# Redesigning a nanobody against an OB-fold protein

The target is an OB-fold nucleic acid binding domain-containing protein from Flavobacteriaceae.

Target sequence: MEAKPEVYLNAETLISHFKNKDENFLEAEKIVSIEGTIKEINSLNNRMTILLEGGVDESACVICDMQTDQTKGLKKFKPKDTIRLKGVFKGFLKDAIFLNCVISQRKINE

Starting nanobody, numbered sequentially along the chain: DVQLVESGGGLVQPGGSLRLSCAASESLSNINDLAWYRQGPGEQRELVAVIIGEDITSYADSVKGRFTISRDNAKNMVYLLMSNLRPEDTAVYYCNRLGGGPWGQGTQVTVSS

Folding the sequences together gives this model.
């Protein structure tokens, strides 16, 4: 994933908009920088999926399907950590879904 | 490209059940993002169910609790089990990856008394 993000959001804001039935808030196929608190990290068959919390007492979350080359970078993260990802928004059902996600590195002042 | 062929649609009464099948031309074992879409008369195609990996699922609110997406990698199949069907579930149903790709012909589901 080398394209620049078109939109910068946090997971709670995104979920809040969809809960308020703002179905046009974010179009599918947009490249988004999404930041949130990790609810869960799932690993199966060398594929990793990160679930970001949608807010306090919120069951909806942001599902982020990670690119396979992100596995090493994810080993240092655990639930309740804050992480920023870049990925392609694919749609909202109950949860928001992002594919081809990569970890966005923190900028270091040069 | 993986080709996906839908089947299993038909005419059912409200409250009925159907299981849709989606046969893949290639192994699904390396494909982690599979989904069912539907397109009702005069409507845009909409996503109704997704499966990420083997067991992470998400559903549209309109079908949650009534539809179940599943996959069988050994048979290269994706399924949509639909129960308690309603007239508003009438649509052509398609399977695909979330990223899209070639669309099949779909399978028609009609819910009418």
């Amino acid at each position: 994933m080398e394209a620049k993000p078109e939109v910068y959001l946090n997971a709670e804001t995104l979920i809040s908009h969809f809960k308020n039935k703002d179905e046009n808030f974010l179009e599918a196929e947009k490249i988004v920088s999404i930041e949130g608190t990790i609810k869960e990290i799932n690993s199966l068959n060398n594929r990793m999926t990160i679930l970001l919390e949608g807010g306090v007492d919120e069951s909806a979350c942001v599902i982020c399907d990670m690119q396979t080359d992100q596995t090493k970078g994810l080993k240092k993260f655990k639930p309740k950590d804050t992480i920023r990802l870049k990925g392609v928004f694919k749609g909202f059902l109950k949860d928001a879904i992002f594919l081809n996600c990569v970890i966005s590195q923190r900028k270091i002042n040069e | 490209d993986v080709q996906l062929v839908e089947s299993g649609g038909g005419l059912v009464q409200p409250g009925g059940s159907l299981r849709l099948s989606c046969a893949a031309s290639e192994s699904l074992s390396n494909i982690n993002d599979l989904a069912w879409y539907r397109q009702g008369p005069g409507e845009q195609r909409e996503l109704v169910a997704v499966i990420i990996g083997e067991d992470i699922t998400s559903y549209a609110d309109s079908v949650k609790g009534r539809f179940t997406i599943s996959r069988d990698n050994a048979k290269n199949m994706v399924y949509l089990l639909m129960s308690n069907l309603r007239p508003e579930d009438t649509a052509v149903y398609y399977c695909n990856r979330l990223g899209g790709g070639p669309w099949g012909q779909g399978t028609q589901v009609t819910v009418s008394s």

All structures and binding outcomes described here come from computation, and none has been measured.

## Mutant 1: Y59F + L98T

Predicted affinity falls with Y59F + L98T, so the starting nanobody remains the working design. There, binder Y59 forms a backbone-to-backbone hydrogen bond with target K94, and binder L98 rests against target K90 and L99. Small, polar threonine may cover that patch less well, but the mutant has no reliable pose, and either swap could be responsible.

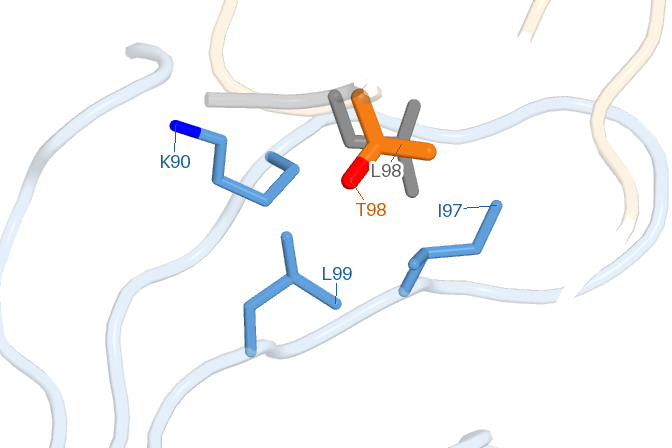
L98T laid onto the earlier pose, with the old side chain gray, the new one orange, and target K90, I97 and L99 blue. These views use one predicted model apiece and draw its polar contacts as dashes; some don't hold up in repeat predictions, and the text doesn't count them.

## Mutant 2: D33S + I56F + L98V

The combination D33S + I56F + L98V comes out behind in the prediction and is dropped. Binder D33 and L98 both lie against target L99, and both are shortened. Binder I56, nestled against target N42, T49 and I63, becomes a bulkier ring. Gaps and crowding are each plausible, but the mutant's placement is too uncertain to tell.

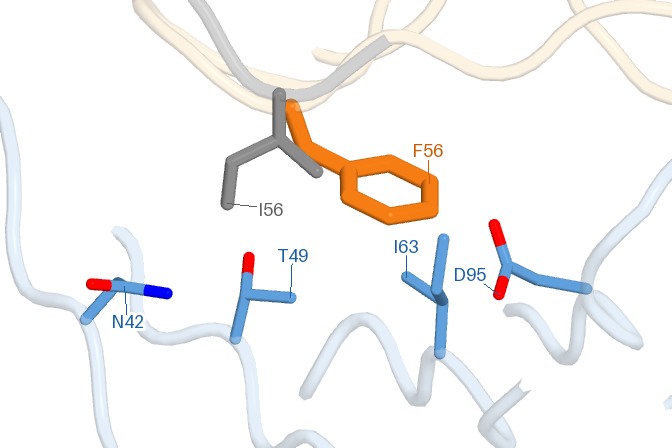
I56F overlaid on the earlier pose, near target N42, T49 and I63.

## Mutant 3: I52Y

On its own, I52Y is predicted to diminish binding, and isoleucine stays. This residue in the binder's CDR2 loop contacts target D65. Tyrosine adds both an aromatic ring and a hydroxyl, and without a dependable model of the complex it is unclear which feature is unwelcome.

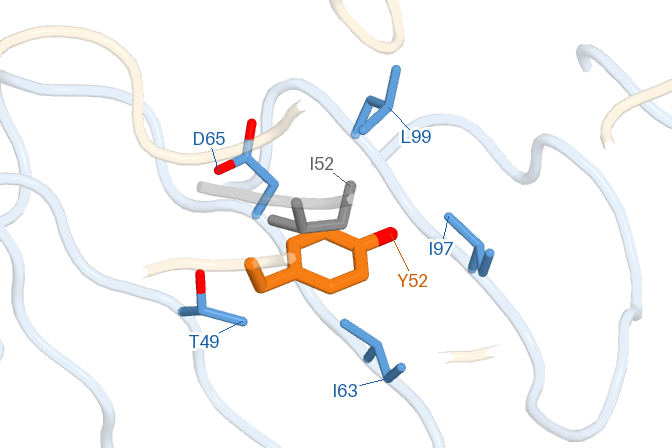
I52Y among target T49, I63, D65, I97 and L99.

## Mutant 4: N32D + S58W + L98E

Computed binding goes down sharply with N32D + S58W + L98E, and none is kept. In the working design, binder N32 touches target R47, while binder S58 meets target L93 and hydrogen-bonds to target D95. Tryptophan may be too large for that loop, and glutamate would bring a charge next to hydrophobic target L99. Both ideas are conjecture, since no trustworthy pose emerges.

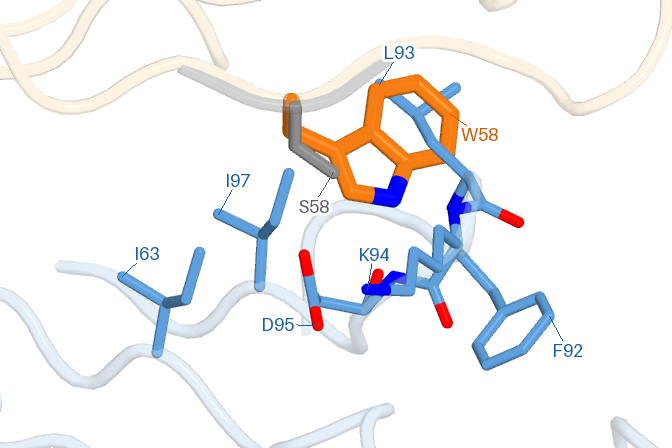
S58W overlaid on the earlier pose, beside target L93, K94 and D95.

## Mutant 5: D33R

The swap D33R is predicted to be damaging and is set aside. Binder D33, in CDR1, lies against target L99. Arginine is much longer and reverses the charge, so it may fit poorly or be repelled by nearby target R47. The model cannot place this mutant well enough to check.

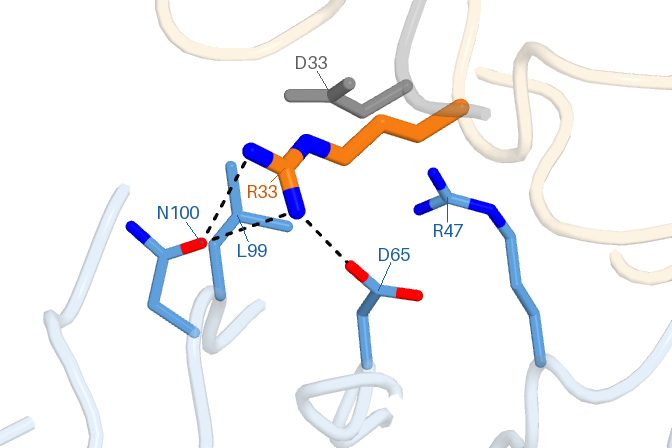
D33R with target R47, D65 and L99.

## Mutant 6: G100Q

Predicted affinity rises with G100Q, which joins the working design. Neither glycine nor glutamine holds a steady target contact from this CDR3 position. Elsewhere, binder I52 gains contact with target I63, and binder S58 settles against target D95. The benefit seems indirect, perhaps because replacing glycine restricts the loop's flexibility.

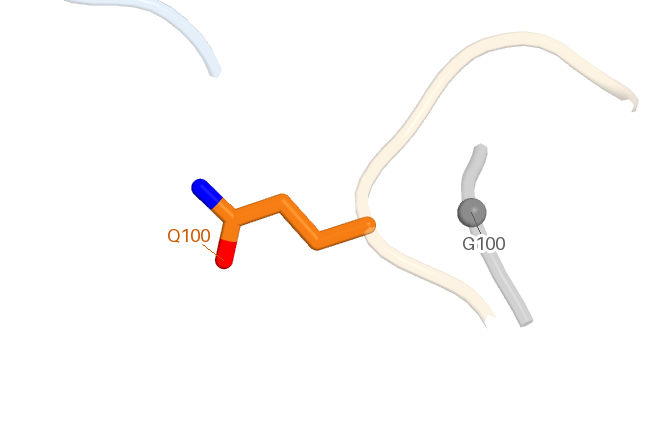
G100Q, with no target residue close enough to draw.

## Mutant 7: G99T

G99T is predicted to boost binding and is carried forward. Binder G99 only grazes target E29, and threonine has no stable partner. The new contacts center on target R47, which gains a hydrogen bond from the backbone of binder S29 and a salt bridge with binder E54, although the like-charged binder R71 also comes near. A stiffer CDR3 may adjust how the other loops sit.

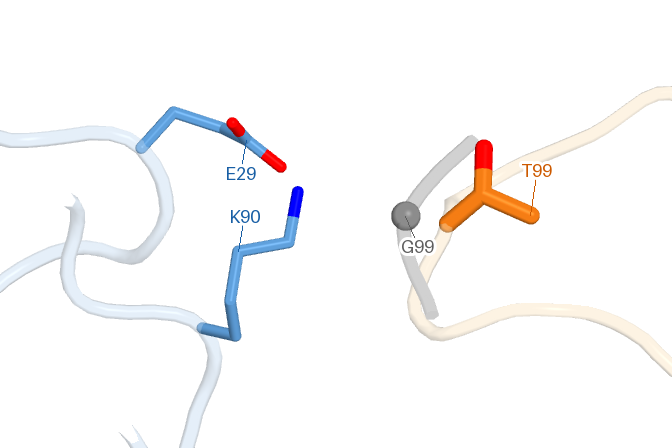
G99T near target E29 and K90.

## Mutant 8: D33W + Y59F

With D33W + Y59F, predicted affinity falls steeply, and the working design is unchanged. Binder D33 contacts target L99, whereas binder Y59 now only brushes target L93 and K94. Together with D33R, this suggests limited room at binder position 33. However, the mutant lacks a convincing pose, and Y59F, also present in mutant 1, may share the blame.

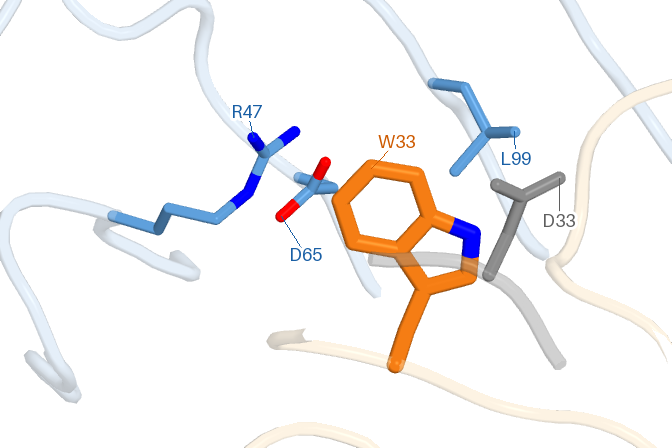
D33W with target R47, D65 and L99.

## Mutant 9: D33N + E54G + D55H

The triple swap D33N + E54G + D55H comes out ahead in the prediction and becomes the working design. Binder N33 keeps the contact with target L99 and adds a hydrogen bond to target D65. Binder G54 gives up the salt bridge to target R47 and most contact with target L44. Binder H55 leans on target N42 and L44, where aspartate hardly reached N42.

Elsewhere, binder Y59 regains its backbone bond to target K94 and binder Q100 meets target E29, while binder S29 and N32 lose hydrogen bonds. Removing acidic side chains may suit a target face that carries E40, D65 and D95, though this mutant cannot apportion the credit.

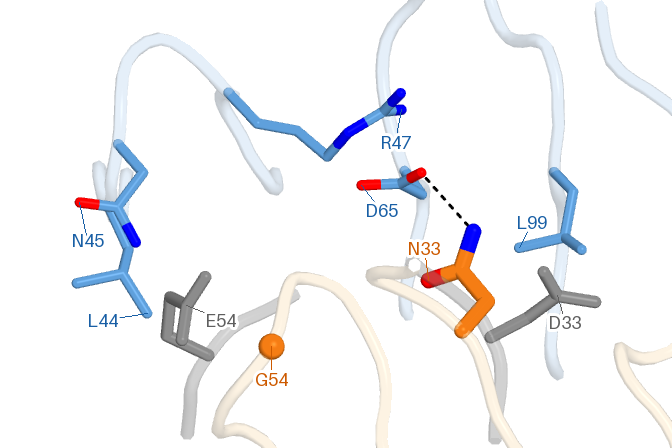
D33N and E54G with target L44, R47, D65 and L99.

## Mutant 10: N33D

Computed binding goes down with the reversal N33D, so asparagine is retained. Aspartate still touches target L99 but loses the hydrogen bond to target D65, which binder N32 picks up. Binder Q100 also leaves target E29. This isolates a contribution from binder N33, probably because its amide can donate a hydrogen bond to a carboxylate, whereas aspartate presents a like charge.

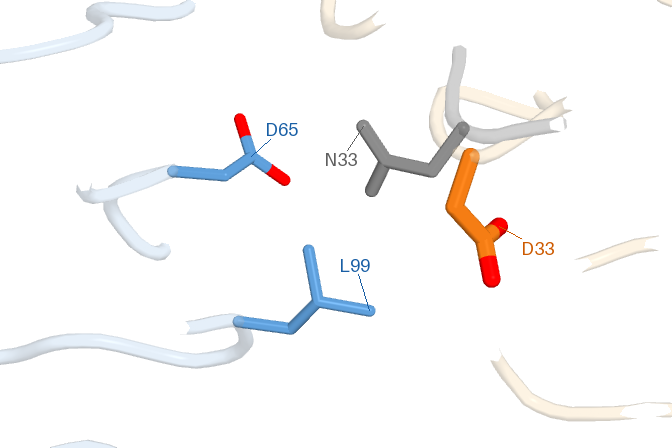
N33D beside target D65 and L99.

## Mutant 11: I52F + Y59R

The pair I52F + Y59R is predicted to be advantageous, and both swaps are adopted. Binder F52 keeps isoleucine's contacts with target I63, D65 and I97 and trades target L99 for T49. Binder R59 preserves the backbone bond to target K94. The pose shifts, and binder N32 now hydrogen-bonds to target T49 and D65. Binder K64 moves away from the like charge of target K94, while binder N33 and H55 release target L99 and L44, respectively.

A flat, nonpolar ring plausibly suits these target strands. Tyrosine's poor showing in mutant 3 may then reflect the cost of burying a hydroxyl, although the surrounding sequence differed.

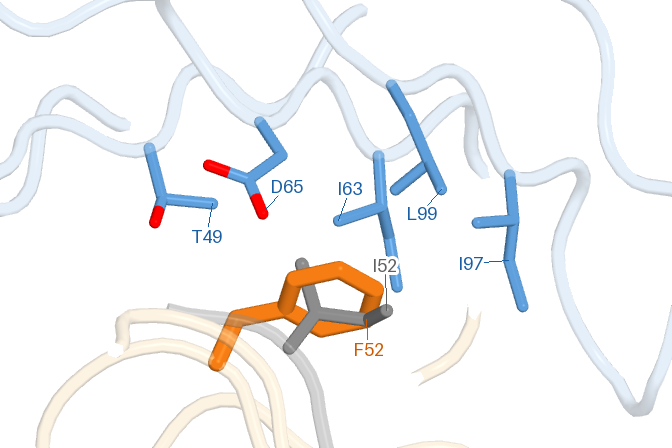
I52F among target T49, I63, D65, I97 and L99.

## Mutant 12: I31L + R59Y

I31L + R59Y is predicted to diminish binding and is discarded. Binder I31 has no steady contact, and leucine merely skims target R47. Tyrosine at binder position 59 keeps the backbone bond to target K94, but its neighbor S58 loses its close fit against target D95. Arginine may be helping, yet the contacts explain little and the swaps are not separated.

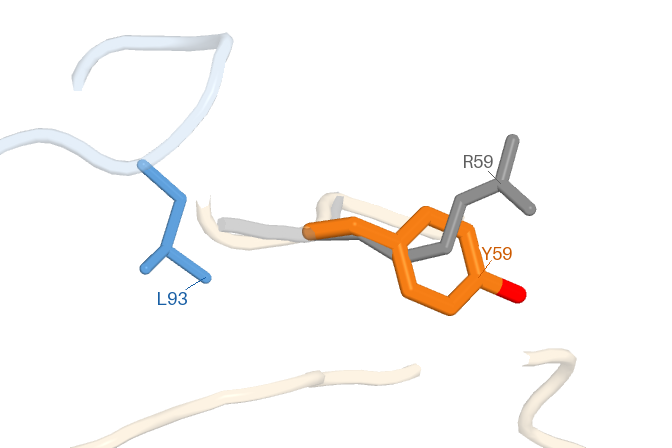
R59Y near target L93.

## Mutant 13: L98W

Predicted affinity falls a long way with L98W, so leucine stays. Binder L98 touches only target L99, whereas tryptophan also reaches target K90 and I97. Binder F52 gains contact with target L99, but binder H55 loses a hydrogen bond to target E40. The large ring may lever the nanobody out of its preferred seating, a reminder that broader contact need not mean a better fit.

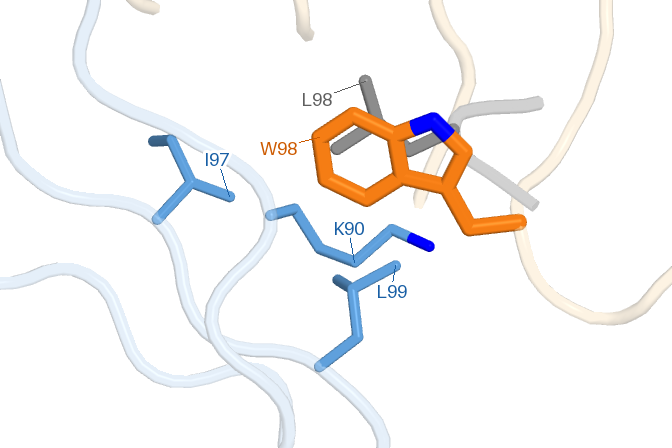
L98W with target K90, I97 and L99.

## Mutant 14: S58E

S58E is predicted to be severely damaging and is rejected. Binder S58 fits against target L93 and D95, hydrogen-bonding to the target backbone at K94 and D95 and to the D95 side chain. Glutamate keeps the bonds to the backbone but replaces the side-chain bond with a close approach of negative charges. Binder R59 also loses its backbone bond to target K94. Repulsion and extra length probably both disturb the fit.

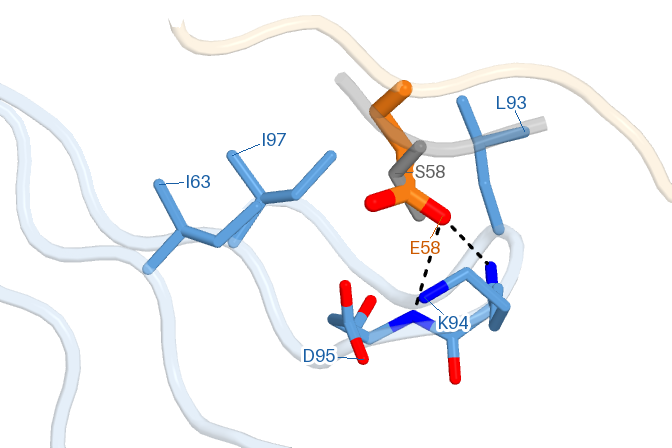
S58E beside target L93, K94 and D95.

## Mutant 15: F52V

The F52V mutant comes out behind in the prediction, and phenylalanine remains. Valine still meets target I63, D65 and I97 but no longer reaches T49, and binder N32 loses its hydrogen bonds to target T49 and D65. New contacts from binder N33, V50 and H55 do not compensate. The ring therefore appears to support the pose in which binder N32 can form those bonds.

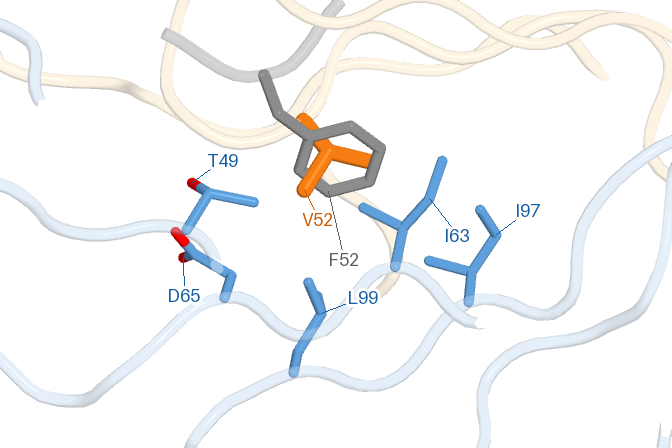
F52V among target T49, I63, D65, I97 and L99.

## Mutant 16: N32L + S58T + L98I

Computed binding goes down markedly with N32L + S58T + L98I, and the working design stands. Binder L32 still touches target R47 but cannot make asparagine's hydrogen bonds to target T49 and D65. Binder T58 keeps its bonds to target D95 and gains target I63 and I97, while losing target L93 and the bond to the K94 backbone. Binder I98 contacts target K90 as well as L99. The lost hydrogen bonds are a likely cause, but no single swap can be blamed.

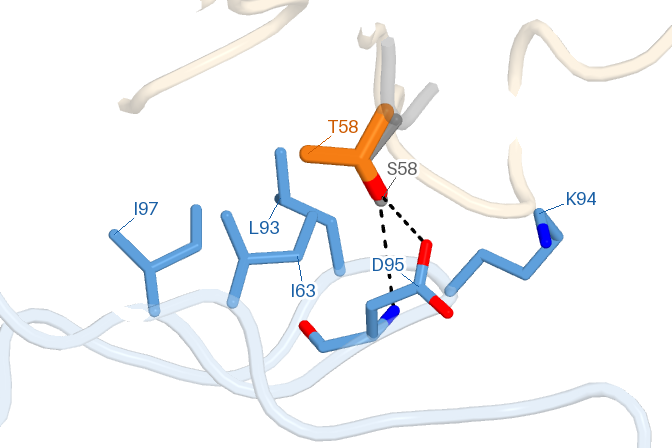
S58T with target I63, L93, K94, D95 and I97.

## The final design

The best design is mutant 11, which comes out far ahead of the starting nanobody in the prediction and has a confidently modelled interface. It carries D33N + I52F + E54G + D55H + Y59R + G99T + G100Q.

Final sequence: DVQLVESGGGLVQPGGSLRLSCAASESLSNINNLAWYRQGPGEQRELVAVIFGGHITSRADSVKGRFTISRDNAKNMVYLLMSNLRPEDTAVYYCNRLTQGPWGQGTQVTVSS

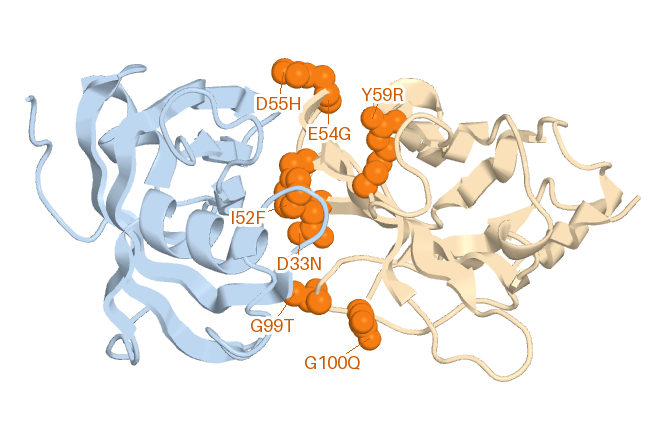
The whole final complex, with the target pale blue, the binder pale orange and side chains that differ from the start as orange spheres.

## What this target wants from a binder

The predictions favor a nonpolar center in CDR2, bordered by hydrogen bonds. Binder F52 covers target T49, I63, D65 and I97, and binder I56 lies on target N42, T49, L51 and I63. Binder L47 and L98 meet target L93 and L99, respectively.

Around this center, compact polar side chains are preferred. Binder N32 and N33 offer amides to target D65, and binder H55 bonds to target E40 and N42. A small, neutral serine at binder position 58 fits the target's L93 to D95 loop, where binder R59 pairs through its backbone. In CDR3, T99 and Q100 are favored over glycine, apparently for indirect reasons.

The clearest things to avoid in the binder are acidic side chains at positions 33 and 58, which face target aspartates, along with arginine at 33, tyrosine or valine at 52, and tryptophan at 98. Tryptophan at 33 or 58 and leucine at 32 are also suspect, though their predicted losses come only from combined swaps.